# A minibinder against a Chloroflexota aspartic protease

The surface this binder covers is made of strands, neighboring loops and a short stretch of helix, with several arginines lying beside nonpolar side chains. It belongs to a retroviral-like aspartic protease family protein from Chloroflexota.

Target sequence, possibly one domain of the protein: MTIFRFGPASGGEPSPIVSIDLTDEISHSTLSNLTALVDTGADGTLIPLNILQEAGFRPSRQRRRFYTAREDQSPEIVIGYSVLLRIGHFELHDVDIYASRSISEIILGRDVLNRLTFTYDGPQSILEILDAG

Starting binder, 94 residues: SEEVDAVFSVLREYNDLSSDEYSGLAVLADYLDGDEDEEIARRHLRAALRSARRRIREARRSGRASRRQIRRLIRLYESLRRLYDELFGEYEED

Co-folded model of the target and the binder:
Amino acid sequence: MTIFRFGPASGGEPSPIVSIDLTDEISHSTLSNLTALVDTGADGTLIPLNILQEAGFRPSRQRRRFYTAREDQSPEIVIGYSVLLRIGHFELHDVDIYASRSISEIILGRDVLNRLTFTYDGPQSILEILDAG
Amino acid sequence: SEEVDAVFSVLREYNDLSSDEYSGLAVLADYLDGDEDEEIARRHLRAALRSARRRIREARRSGRASRRQIRRLIRLYESLRRLYDELFGEYEED
């Protein structure tokens, strides 16, 4: 059973923050105890670029267009990284995470969330991962 | 392609690219796959080149960077310059 309490995210209402580990499937470098925001409104999973560069993660050939909310702005082209994602005791293989220059926190989007069964309990301010896969 | 391979070689080799340098390479990869406009790719790669040149100048002026660090920045600039020259014609600095 894996339960996460809500926490602050970018100064807003308490938000579903989880702890994750990432292992680069190419170099096998590992980042542990990263904080990520669960965001069902996001299509893709994003990470600040500097976090991956400092850890020596190696880019894959995957790319996506990331559209910001800003009017008249061109989309950001973000490079993918193939990782093993661990959340609690669950492991997700072959996860593509995209390095972005325009964010300050890790965003878990629907590409990851659609592989999880979880509950969002607002009154208790918790998110619980029930199953992966 | 050889050009896409070269882009990803630079992305793999340098773990400290600036925002402009990273963007220039990412946009260039998209252009090479036919998913971006040439003028947009050229503009972003020019910004990457200006960033690398600026970082070389700053490293020399500060006196705090080692010779090895400066040579590494020069190699980055040269790699970006070769990509530009091959794809868009001879790069002319401001």

All structures here are predicted, and every effect on binding is judged from those models, not measured. Each binder mutant is compared with the reference, the best design up to that point.

## The binder's first two helices

Is the Phe8→Ala mutant a stronger binder?

No, it is predicted to be weaker. Phe8, on the first helix, rests against target Pro59, Ser60, Arg61 and Ile79. With alanine, the binder cannot be placed reliably, probably because a methyl group cannot fill the space of a ring.

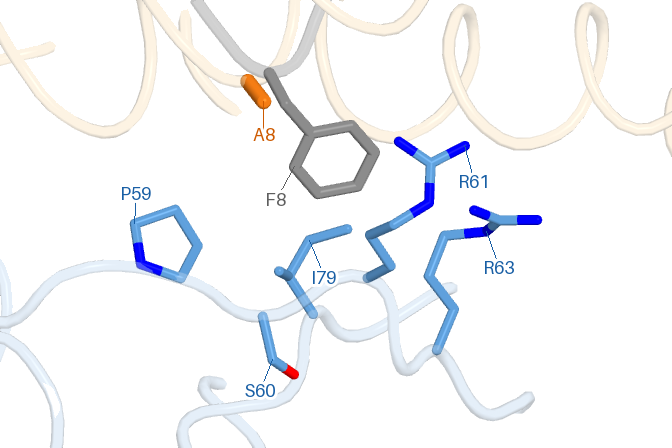
Phe8→Ala, with the old side chain in gray, the new one in orange, and target Pro59, Ser60, Arg61, Arg63 and Ile79 in blue. Only one of the repeated predictions is pictured each time, with dashes for its possible hydrogen bonds; only those that persist from model to model count as bonds in the text.

With Tyr22→Lys, would the binder hold the target more firmly?

No, less firmly, by prediction. Tyr22, on the second helix, lies against target Leu49, Ile79 and Arg101 and hydrogen-bonds to the backbone of Ile79 and Ala99. The mutant has no dependable docking position. Lysine lacks both ring and hydroxyl, and its charge may sit poorly near target Arg101.

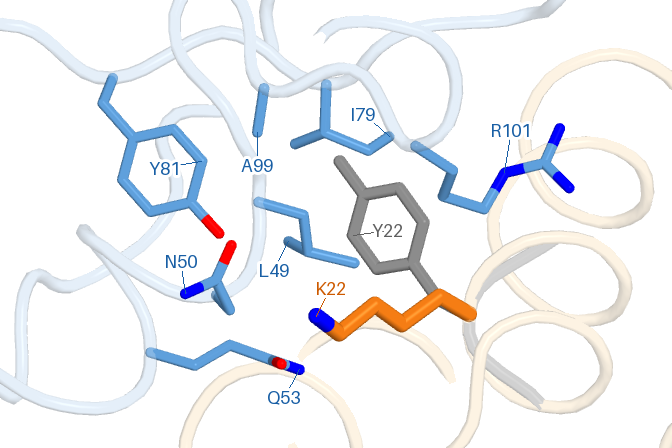
Tyr22→Lys, laid onto the reference pose beside target Leu49, Ile79, Ala99 and Arg101.

Would you agree that Tyr22→Arg binds better than the reference?

No, it is modelled to bind worse, and its placement is also uncertain. Arginine has a flat, hydrogen-bonding tip, but as a cation it is apparently no substitute for tyrosine against target Leu49 and Ile79.

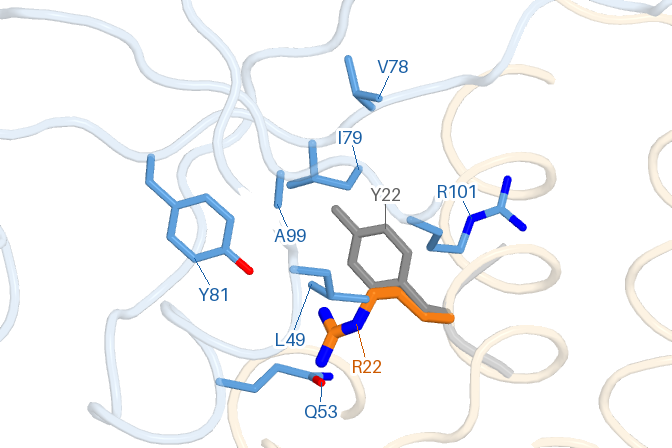
Tyr22→Arg, laid onto the reference pose near target Leu49, Ile79, Ala99 and Arg101.

Can I order Arg12→Met + Asp16→Glu without losing binding?

Yes, predicted binding holds steady, though the reference stays unchanged. On the first helix, Met12 removes a positive charge next to target Arg58, keeps that contact and reaches target Pro59. Binder loop residue 16 only grazes target Gln53 as either acid. The contacts do not explain why easing the like-charge pairing brings no net gain.

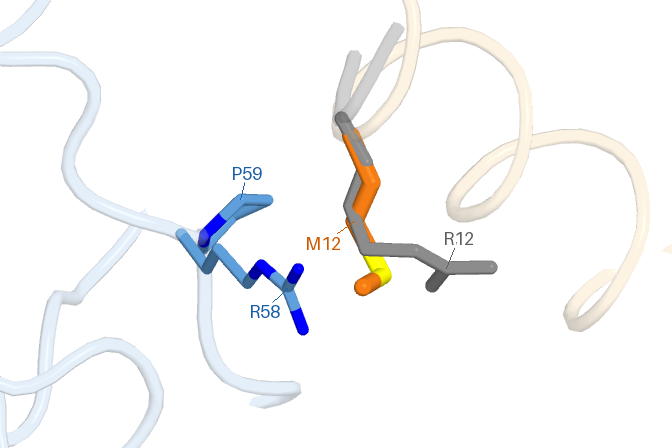
Arg12→Met beside target Arg58 and Pro59.

Does Asp5→Glu + Ala26→Asp make a stronger binder?

No, it is computed to be weaker. In the reference, first-helix Asp5 forms a salt bridge with target Arg61, and second-helix Ala26 sits against target Ile77 and Ile79. The mutant yields no trustworthy complex. Pressing a charge against isoleucines is a plausible cause, but the mutations are not tested separately.

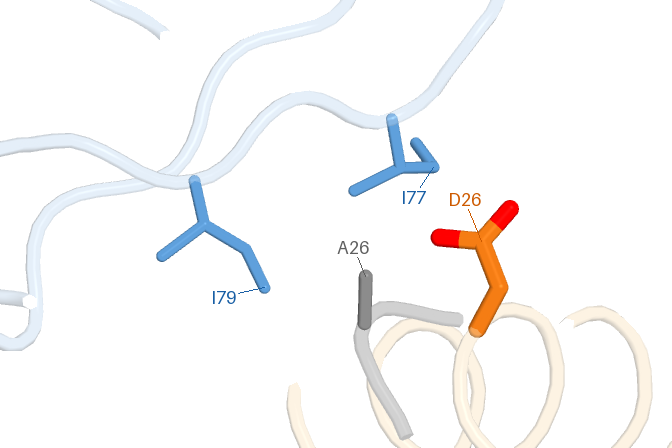
Ala26→Asp beside target Ile77 and Ile79.

Would Ser23→Gln + Ala29→Glu give a firmer hold?

No, the predicted hold is looser. Along the second helix, Ser23 just brushes target Arg101, while Ala29 lies against target Arg63. The mutant's position is too uncertain to read new contacts from, and neither mutation can be blamed alone.

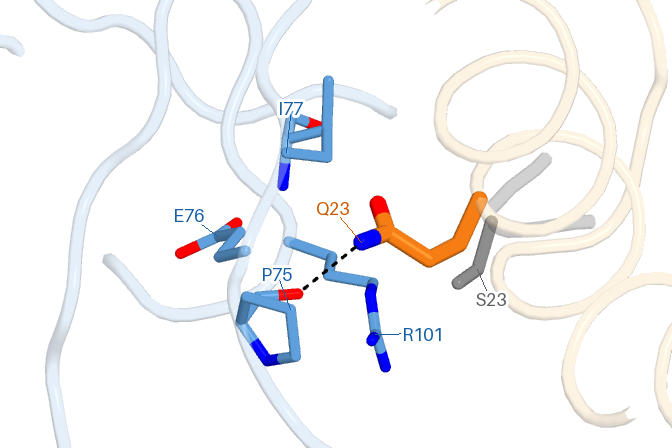
Ser23→Gln near target Pro75, Glu76, Ile77 and Arg101.

## Around the target's arginines

Is it fair to say that Asp35→Glu binds better than the reference?

No, the two are predicted to be about equal, so Asp35 stays. This loop residue hydrogen-bonds to target Arg65 through its own backbone in both designs, which may be why side-chain length matters little.

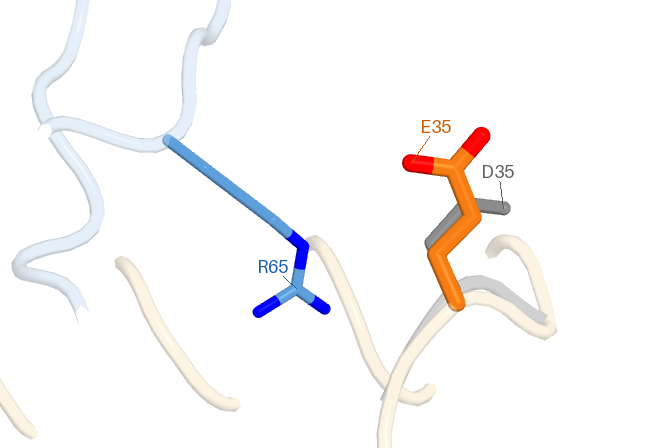
Asp35→Glu beside target Arg65.

Can I make Phe8→Tyr + Ser19→Tyr without giving up binding?

Yes, binding is expected to improve greatly, and this mutant becomes the reference. Tyr8 stays against target Pro59 and Arg61 and adds a hydrogen bond to target Arg63, which the backbone of binder Ala29 now also bonds. On the second helix, Tyr19 leans on target Arg101, which serine scarcely reached. Tyrosine can suit arginine through either its ring or its hydroxyl, so both mutations could contribute.

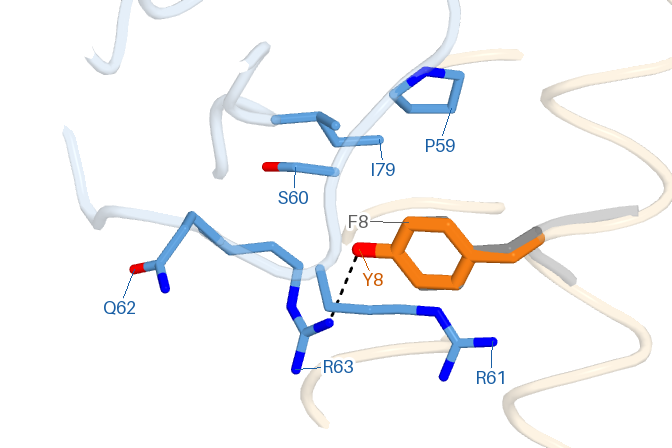
Phe8→Tyr among target Pro59, Ser60, Arg61, Arg63 and Ile79.

Is the Leu17→Phe + Tyr22→Lys mutant a stronger binder?

No, it is predicted to be far weaker. In the reference, the loop backbone at Leu17 hydrogen-bonds to target Gln53, and Tyr22 contacts target Leu49 and Ile79, bonding to the latter's backbone. The mutant cannot be docked with confidence. Lys22 was already unfavorable alone, while the share of Phe17 is unknown.

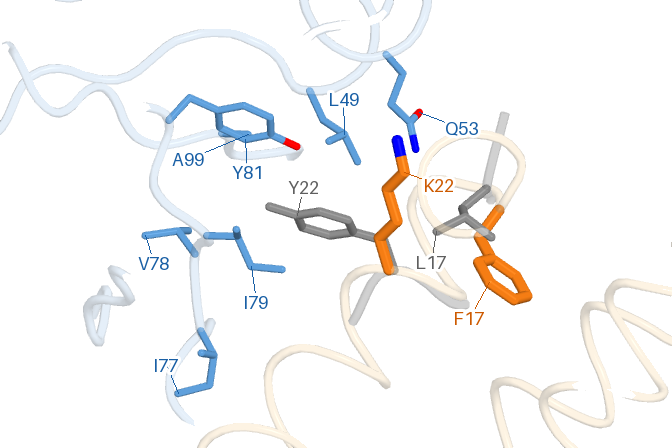
Leu17→Phe + Tyr22→Lys, laid onto the reference pose near target Leu49, Gln53, Ile79 and Ala99.

With Asp30→Gln, would the binder grip more firmly?

Yes, the modelled grip is firmer, and Gln30 joins the reference. Asp30, on the second helix, forms salt bridges with target Arg63 and Arg65. Glutamine gives these up, hydrogen-bonds to Arg63, lies along it and keeps the contact with target Ile77. A neutral amide may be easier to bury beside that isoleucine than a carboxylate.

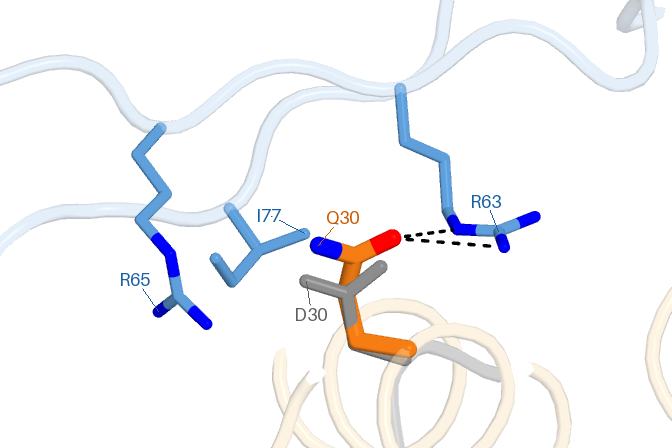
Asp30→Gln with target Arg63, Arg65 and Ile77.

Would you agree that Tyr8→Phe improves on the reference?

No, predicted binding is far worse. The ring still meets target Pro59 and Arg61, and touches Arg63 and Ile79, but the hydrogen bonds to target Arg63 and the Ser60 backbone vanish. Only the hydroxyl is removed, which points to it as a major contributor.

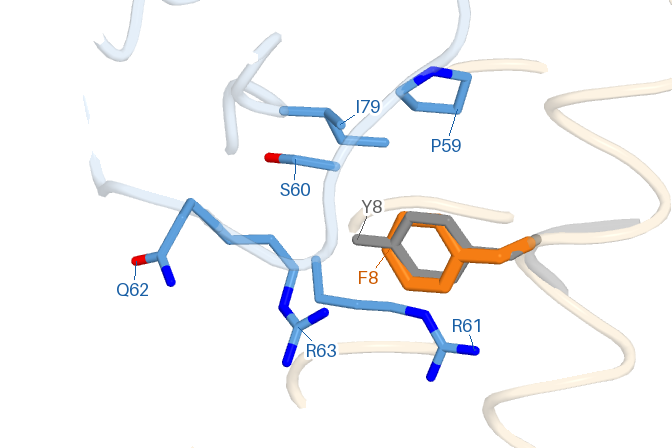
Tyr8→Phe near target Pro59, Ser60, Arg61, Arg63 and Ile79.

Can I order Leu11→Ile + Asp33→Gly without worrying about binding?

No, binding is expected to drop. On the first helix, Ile11 keeps leucine's contact with target Ile79 and adds Pro59. On the second, Gly33 loses aspartate's salt bridge to target Arg63. Binder Asp35 pairs with that arginine instead, but binder Tyr8 loses its hydrogen bonds to the target. That loss may explain the drop, and either mutation could cause it.

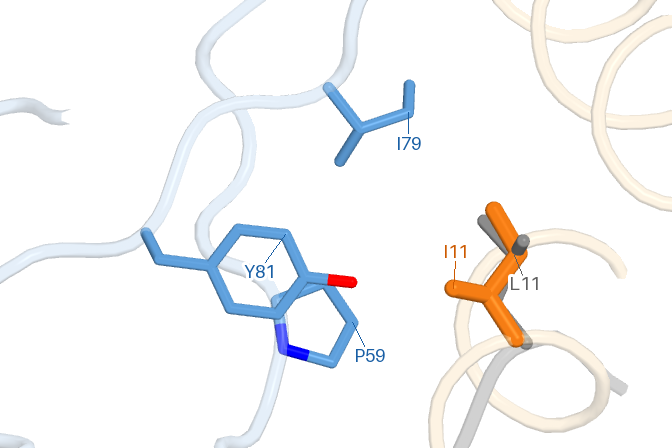
Leu11→Ile beside target Pro59, Ile79 and Tyr81.

Does Ala29→Asp strengthen binding?

No, computed binding is far weaker. Aspartate gains a salt bridge to target Arg63, but alanine's backbone hydrogen bond to that residue disappears, as do the bonds from binder Tyr8 to target Arg63 and Ser60. The new charge may draw the arginine out of a better arrangement.

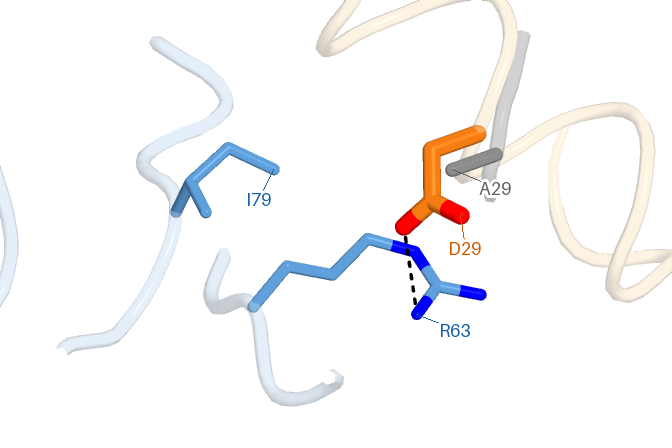
Ala29→Asp beside target Arg63 and Ile79.

Would the binder hold on more firmly with Asp33→Trp?

No, much less firmly in the model. Tryptophan lies against target Arg61 and Arg63 but cannot keep aspartate's salt bridge. Although binder Asp35 again pairs with Arg63, hydrogen bonds are lost from binder Tyr8 to that arginine and from the binder's Leu17 backbone to target Gln53. Together with the glycine mutant, this suggests that Asp33 helps position the arginine for Tyr8.

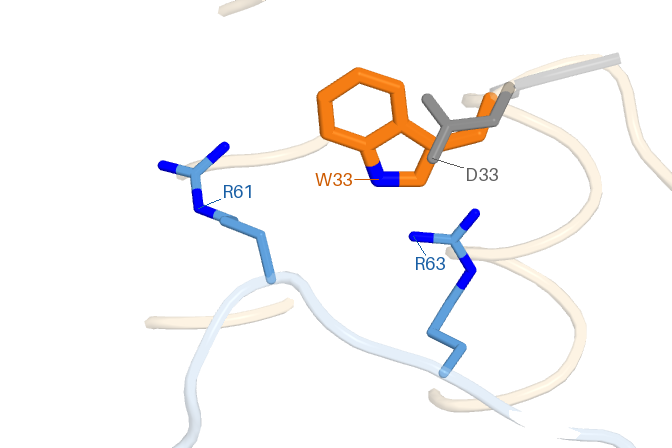
Asp33→Trp with target Arg61 and Arg63.

## The target's Ile77 strand and Gln53 helix

Is it fair to say that Ser23→Gln alone binds better than the reference?

Yes, it is predicted to bind better and becomes the reference. Serine has no steady target contact here, whereas the longer glutamine reaches target Glu76 and hydrogen-bonds to the Ile77 backbone, a likely source of the gain. Elsewhere, the backbone bond to target Gln53 shifts from binder Leu17 to Tyr14. The earlier loss with Ser23→Gln + Ala29→Glu may therefore reflect Glu29, although the reference has since changed.

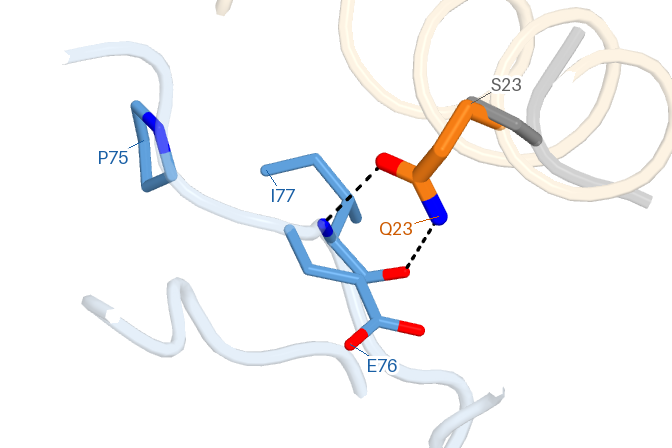
Ser23→Gln beside target Pro75, Glu76 and Ile77.

Can I make Asn15→Ser without losing binding?

Yes, binding is expected to stay about level, and the reference keeps Asn15. Either small polar residue in this binder loop touches target Gln53, which fits the lack of change.

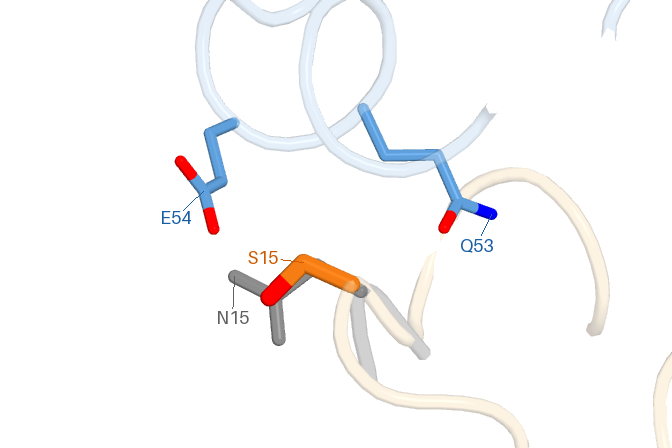
Asn15→Ser near target Gln53 and Glu54.

## The whole interface

The best design carries Phe8→Tyr + Ser19→Tyr + Ser23→Gln + Asp30→Gln. Its interface is modelled with confidence, and its predicted binding is far better than that of the starting design.

Final sequence: SEEVDAVYSVLREYNDLSYDEYQGLAVLAQYLDGDEDEEIARRHLRAALRSARRRIREARRSGRASRRQIRRLIRLYESLRRLYDELFGEYEED

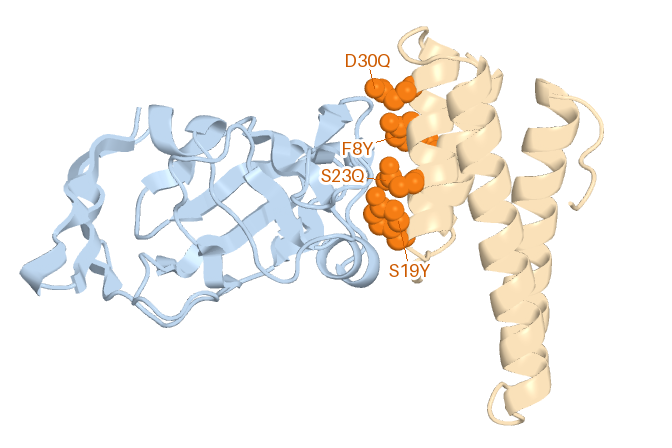
The final complex, with the target in pale blue, the binder in pale orange and side chains that differ from the start as orange spheres.

What does this target want from a binder?

The predictions favor tyrosines at binder positions 8 and 22, where each combines ring contacts with hydrogen bonds. Tyr19 covers target Glu76 and Arg101, but its own contribution is never isolated. They also favor glutamine at 23, reaching the target's strand backbone, and at 30, between target Arg63 and Ile77.

Target Arg63 appears central, held by binder Tyr8, Gln30, Asp33 and the backbone of Ala29. The models favor keeping alanine at 29, aspartate at 33 and, less certainly, a small nonpolar residue at 26. Binder positions 12, 15, 16 and 35 tolerate the mutations tried.

The predictions argue against losing the ring or hydroxyl at 8, a positive charge at 22, an acid at 29 and tryptophan at 33. Even on this arginine-rich surface, a new salt bridge seems a poor trade for the hydrogen bonds of binder Tyr8.